# Reading a minibinder's interface with an FeS cluster biogenesis protein

The target, an FeS cluster biogenesis domain-containing protein from Eubacteriales: MLKVDIAPEAARYIQSKGGEIIIFRGTLSGCCGGTLPSPDMELGHPRRPLDNYSVENRTGITLYIDNELSAYNGRAEVTLGKNLWWSSLSFKYYED

The starting minibinder, 84 residues long: GFFLEELKEIIKKILIEQYRYLKYHLEMKEQGLRPISEIYILLKNSKDPKLKEKYKHYFERTIIPKDDIEDGMRRIREFYKLLN

The two are predicted to dock like this:
């Protein structure tokens, strides 16, 4: 089971944006290679039926973890970065 | 010393880079694509084998909501106009 840690500043930011995040099976795209599957994150409500997800509830946050990620047992960290003009979320995934 | 005009030019270059970064994120999002990971770019351009080994199992993604991208681009544009 993938473990997702959300830093306090990132959690408050996610709450301010509706409080829903999707953890899904994305790909790393390269110019000269194929695609490499990797966990990825987006803000919002899933467009696919909810039975495709494991739902985790945190204070003011709902995580929709796609069941396609069942083979991933590492750790994901969600943090917030800021500058003068915008904030951004960082999603980092660590394999064993 | 440091001249005011030189400072303005440095700031303008930074603003252009930040604006282009946000525009890239917006364009990828509008096409349903993911921006290329910064760590992947770093590893691809690096010739240091220790760095490649350290980060071979590391994946990172940057997420900026569309509204925040658009607000950031607007604010950068407004500030750039003040420097001219």

The binder's strand pairs with a target strand at L89, F91 and Y93. Nearby, binder R34 and R61 form salt bridges with target D40, while binder helices 1 and 4 gather around a target loop bearing W85 and W86. Below, residues belong to the binder unless marked as the target's.

All structures and binding outcomes here are computed, not measured.

## Design 1

Q: Where does the L15F, R61L, G72M variant stand relative to the starting design?

A: Behind it in predicted binding. Helical F15 and M72 both touch target W85, but L61 on the strand gives up the salt bridge to target D40 and the hydrogen bond to target T27. Q18 also loses its hydrogen bond to target W85. These polar losses may outweigh the added packing.

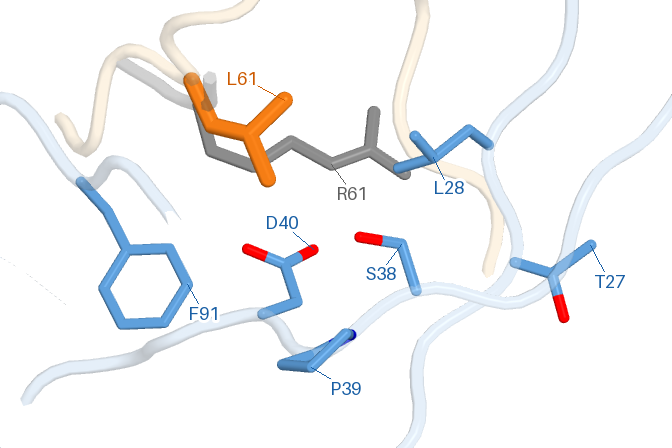
R61L near target T27, L28, D40 and F91, with the old side chain gray, the new one orange and target residues blue. In every panel, a dashed line is a polar contact in that particular model; a bond that most other predictions lack is treated as absent in the text.

## Design 2

Q: Where does N45K land relative to the current lead?

A: On par, the model says, so the lead stays. Neither side chain at this helix 2 position keeps contact with the target, which probably explains the tie.

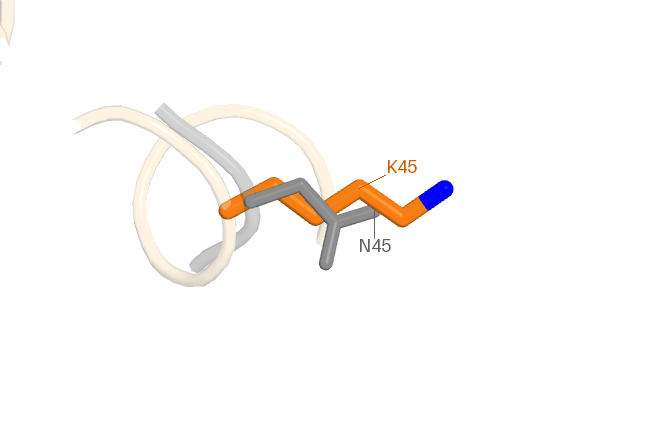
N45K, with no target residue near enough to draw.

## Design 3

Q: Would dropping the L22F, R34S, F59M variant mean missing a better binder?

A: No, predicted binding falls sharply. In the lead, L22 touches target W86, R34 pairs with target D40 and E42, and F59 rests against target L28, L36 and S38. The variant cannot be placed reliably, so the cause stays unclear.

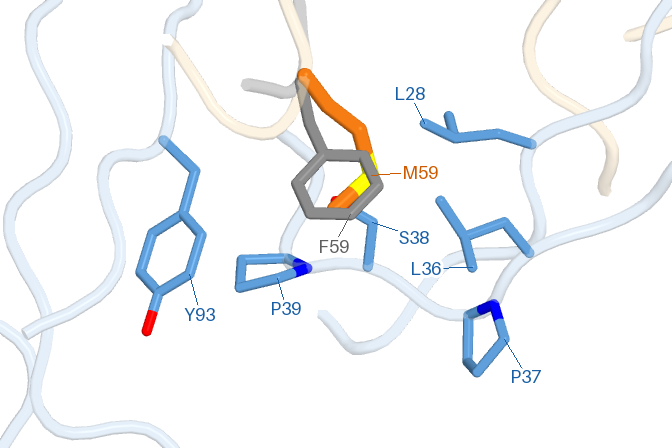
F59M near target L28, L36, S38 and Y93.

## Design 4

Q: Is the R34Y, T62V, I76M variant an improvement on the current lead?

A: No, it is a predicted step backward. Loop residue Y34 trades arginine's salt bridges for a hydrogen bond to target E42, and K29 loses its salt bridge there too. V62 still only grazes the target, while M76 adds contact with target W86. Lost charge pairing is a plausible cause.

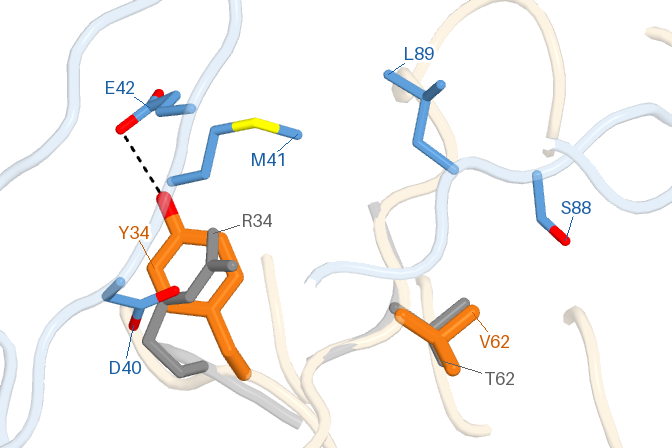
R34Y and T62V with target D40, E42, S88 and L89.

## Design 5

Q: Is P65A worth synthesizing for tighter binding?

A: Likely so: it is predicted to bind better and becomes the current lead. P65, in the loop after the strand, touches target Y13 and L43. A65 instead meets target K17 and hydrogen-bonds to target Y13 through its backbone, while D67 gains a salt bridge to target K17. Removing proline frees a backbone NH and may let the loop settle more comfortably.

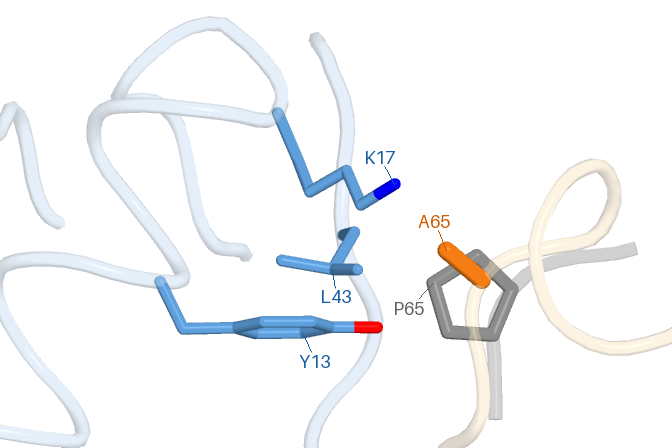
P65A beside target Y13, K17 and L43.

## Design 6

Q: Where does F59S with R61F stand against the current lead?

A: Level in the prediction, so neither change is kept. S59 exchanges aromatic packing for a hydrogen bond to the backbone of target P39. F61 still touches target L28 and D40 but cannot form a salt bridge. Gains and losses may cancel.

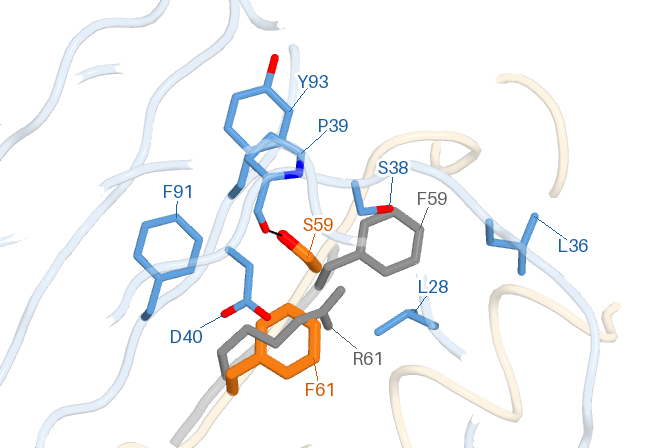
R61F and F59S near target L28, P39, D40 and F91.

## Design 7

Q: Where does R34T land relative to the current lead?

A: Below it, as modelled. R34 lies against target F24 and forms a salt bridge with target D40. Short, neutral threonine offers only a hydrogen bond to that aspartate, apparently a poor exchange here.

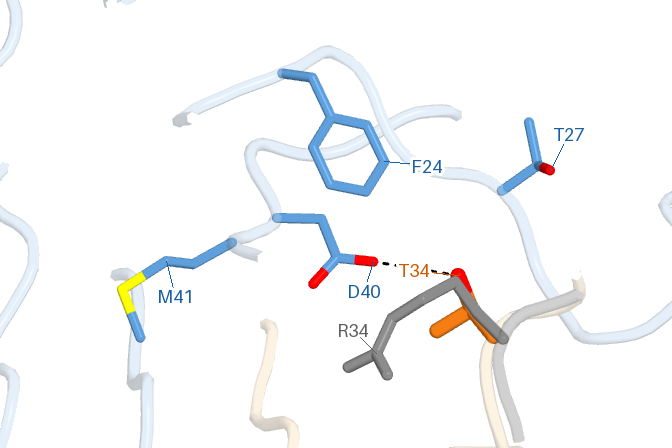
R34T near target F24, T27 and D40.

## Design 8

Q: Would skipping the R75H, I76R, F79M variant mean missing a better binder?

A: No, computed binding declines steeply. In the lead, these helix 4 residues all touch target W85, and R75 hydrogen-bonds to that loop's backbone. Disrupting the tryptophan's surroundings may be responsible, but the variant has no dependable pose to confirm it.

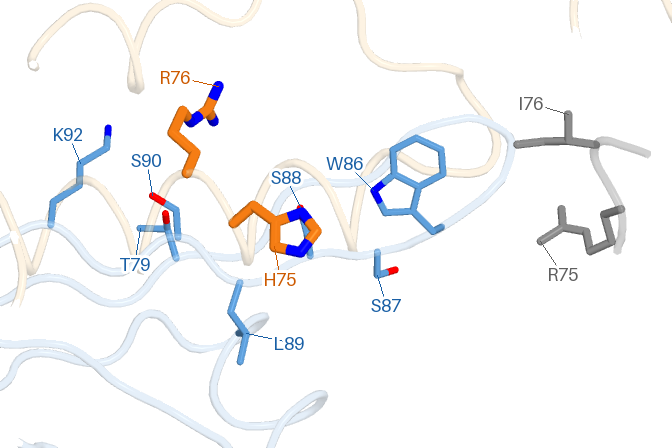
R75H and I76R, overlaid on the earlier design's pose, with target W86, S88 and S90.

## Design 9

Q: Does L22R with R61M improve on the current lead?

A: No, it is a large predicted setback. The changes put a charge where helix 1 meets target W86 and remove one beside target D40. Either could hurt, and the variant's placement is too uncertain to tell.

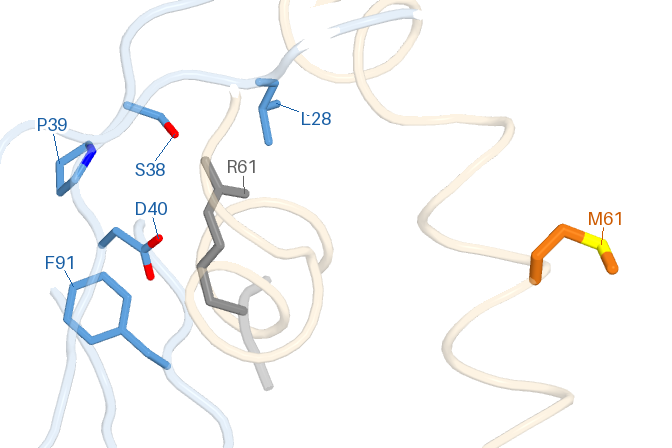
R61M, overlaid on the earlier design's pose, near target L28, D40 and F91.

## Design 10

Q: Is R61F alone worth making for tighter binding?

A: No, it is expected to bind worse. F61 keeps the backbone pairing with target F91 and reaches target M41, but loses the salt bridge to target D40. Positions 59 and 61 also lose touch with target L28. In this setting, the ring seems not to repay those losses.

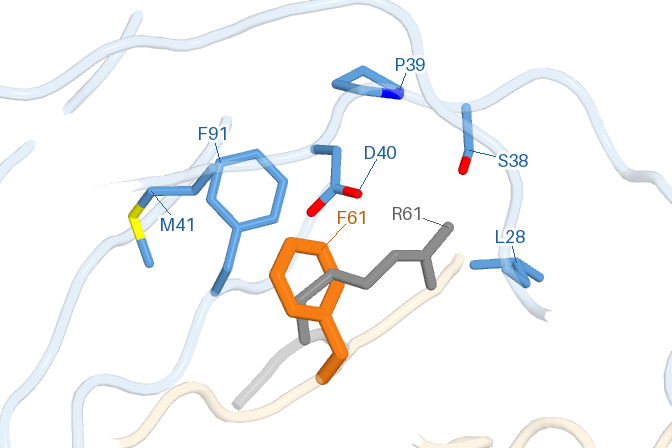
R61F among target L28, D40, M41 and F91.

## Design 11

Q: Where does R34F stand relative to the current lead?

A: Behind it, by prediction. The ring preserves contact with target F24 and reaches target E42, but cannot pair with target D40. Packing alone appears insufficient beside this acidic patch.

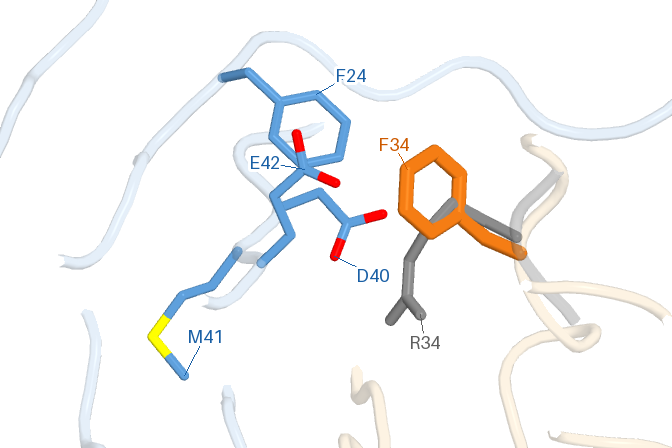
R34F near target F24, D40 and E42.

## Design 12

Q: Where does R34Y with G72E land?

A: Far below the current lead in modelled binding. Y34 makes the same trade as F34. In helix 4, E72 presses against target W85 and W86 where glycine leaves room, and Q18 loses its hydrogen bond to target W85. That bond also disappears in the design carrying M72, suggesting crowding.

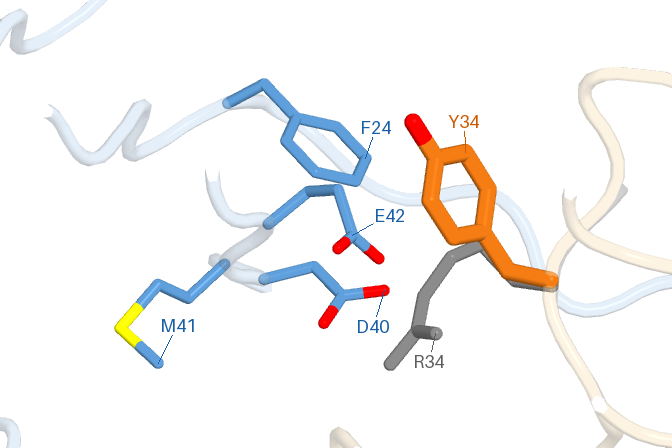
R34Y near target F24, D40 and E42.

## Design 13

Q: Would leaving out the Q18N, Y21M, R75I variant cost us a better binder?

A: No, predicted binding is much weaker. N18 and I75 still touch target W85 but lose the hydrogen bonds to its loop, and M21 hardly reaches target W86, where tyrosine makes contact. Any of these losses may contribute.

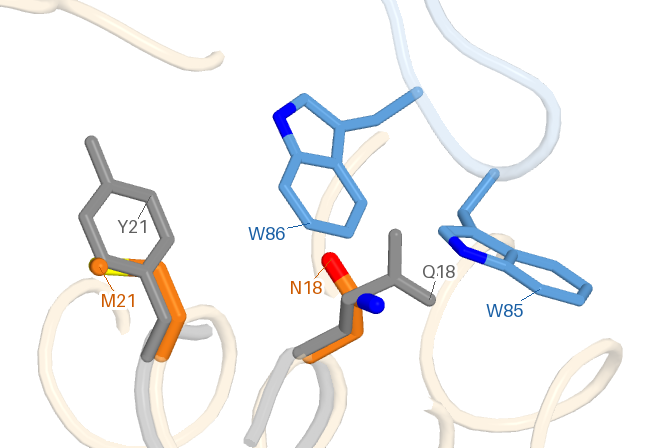
Q18N and Y21M beside target W85 and W86.

## Design 14

Q: Is R75K an improvement on the current lead?

A: No, it is predicted to be on par and is not kept. Lysine stays against target W85 without arginine's hydrogen bonds to the backbone of target L84 and W85. Those bonds seem dispensable when a long, positive side chain remains.

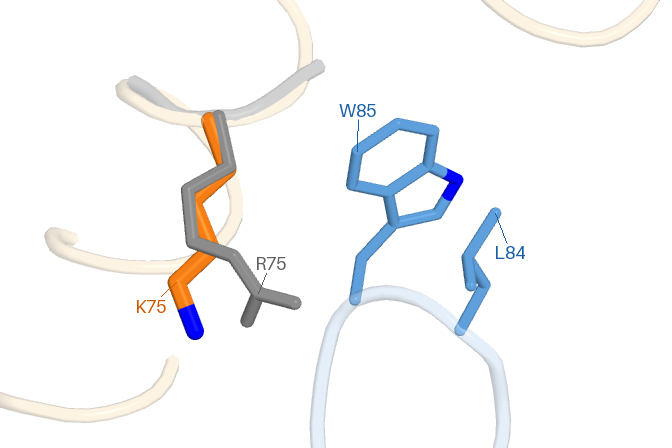
R75K beside target L84 and W85.

## Design 15

Q: Is the R34T, Y40T, R61F variant worth synthesizing?

A: Likely so: predicted binding improves, making it the current lead. T34 hydrogen-bonds to target D40 and pairs its backbone with target T27 and S29. F61 spreads across target L28, P39, D40, M41 and F91. In helix 2, T40 gives up tyrosine's contacts with target L28, S29 and L36.

R34T and R61F each fare worse alone, so the gain depends on the combination. Shrinking residue 40 may let the target segment around L28 approach the binder's loop, though Y40T is never tested separately.

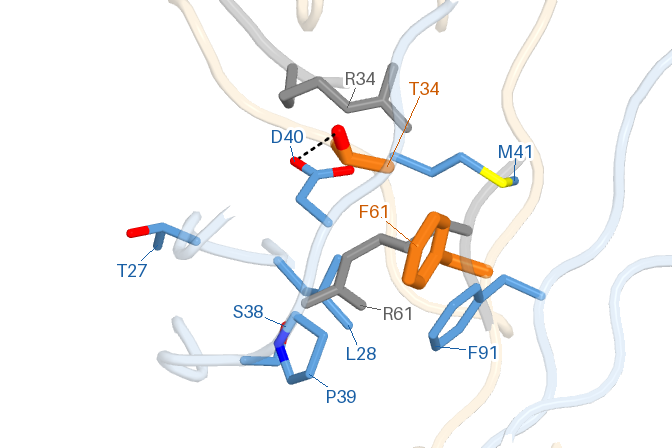
R61F and R34T with target T27, L28, P39, D40 and F91.

## Design 16

Q: Where does F59S stand against the current lead?

A: Behind it in computed binding. F59 touches target L28, S38, P39, F91 and Y93. Serine keeps the strand pairing and hydrogen-bonds to the backbone of target P39, which seems too little compensation. T34 also loses its backbone bond to target S29.

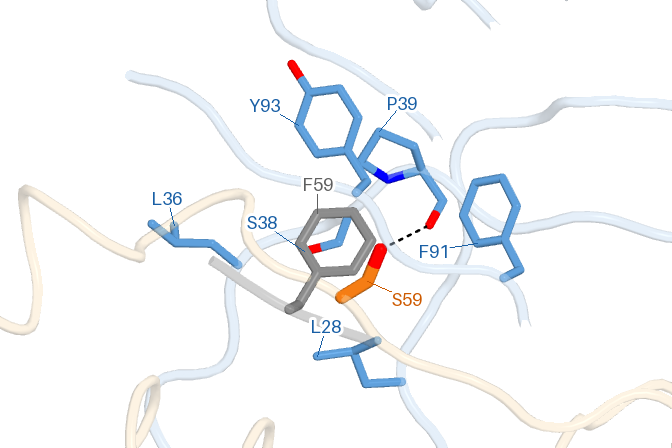
F59S near target L28, S38, P39 and Y93.

## Design 17

Q: Where does F59S with T62I land relative to the current lead?

A: Above it in the prediction, so both changes are kept. S59 gives up the ring's packing and hydrogen-bonds to target S38. On the same strand, I62 replaces threonine's hydrogen bond to target S90 with packing, and E60 bonds to that serine instead. Comparison with design 16 credits T62I, at least alongside S59, perhaps because isoleucine suits a strand and adds nonpolar surface.

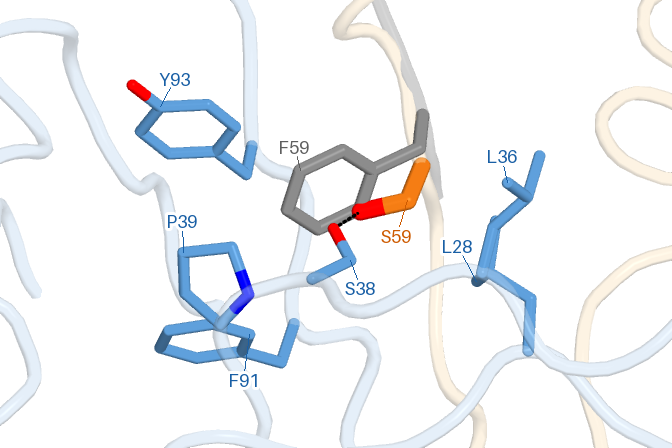
F59S with target S38, P39, F91 and Y93.

## What this target wants

Design 17 is the best overall, with predicted binding far better than the start. It carries R34T, Y40T, F59S, R61F, T62I and P65A.

Its sequence: GFFLEELKEIIKKILIEQYRYLKYHLEMKEQGLTPISEITILLKNSKDPKLKEKYKHYSEFIIIAKDDIEDGMRRIREFYKLLN

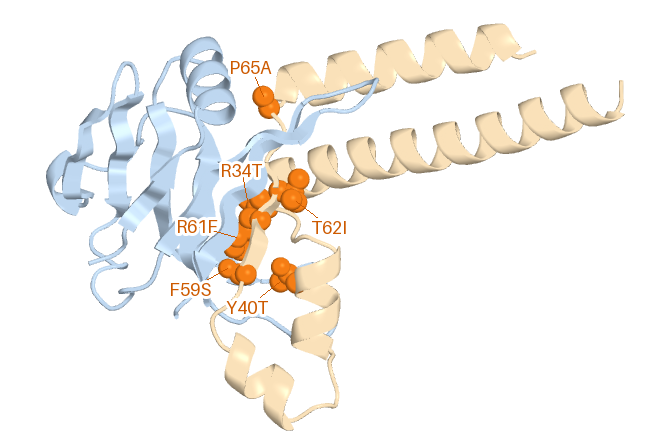
The final complex, with the target pale blue, the binder pale orange and side chains that differ from the start as orange spheres.

The predictions favor a strand whose positions 59, 61 and 63 pair with target Y93, F91 and L89. Position 59 suits phenylalanine, or serine when isoleucine occupies 62. Beyond the strand, alanine is preferred to proline at 65, with acidic D67 and D68 facing target K17.

Around target W85 and W86, they favor keeping hydrophobic or aromatic L15, Y21, L22, I76 and F79, hydrogen-bonding Q18, and arginine or lysine at 75. Designs with added charge at 22 or 76, or bulk at 72, fare worse, although those changes always come with others.

Near target D40, they favor either arginines at 34 and 61 or, better, T34 and F61 together with a small threonine at 40. Avoid replacing either arginine in isolation: every such change tried weakens predicted binding.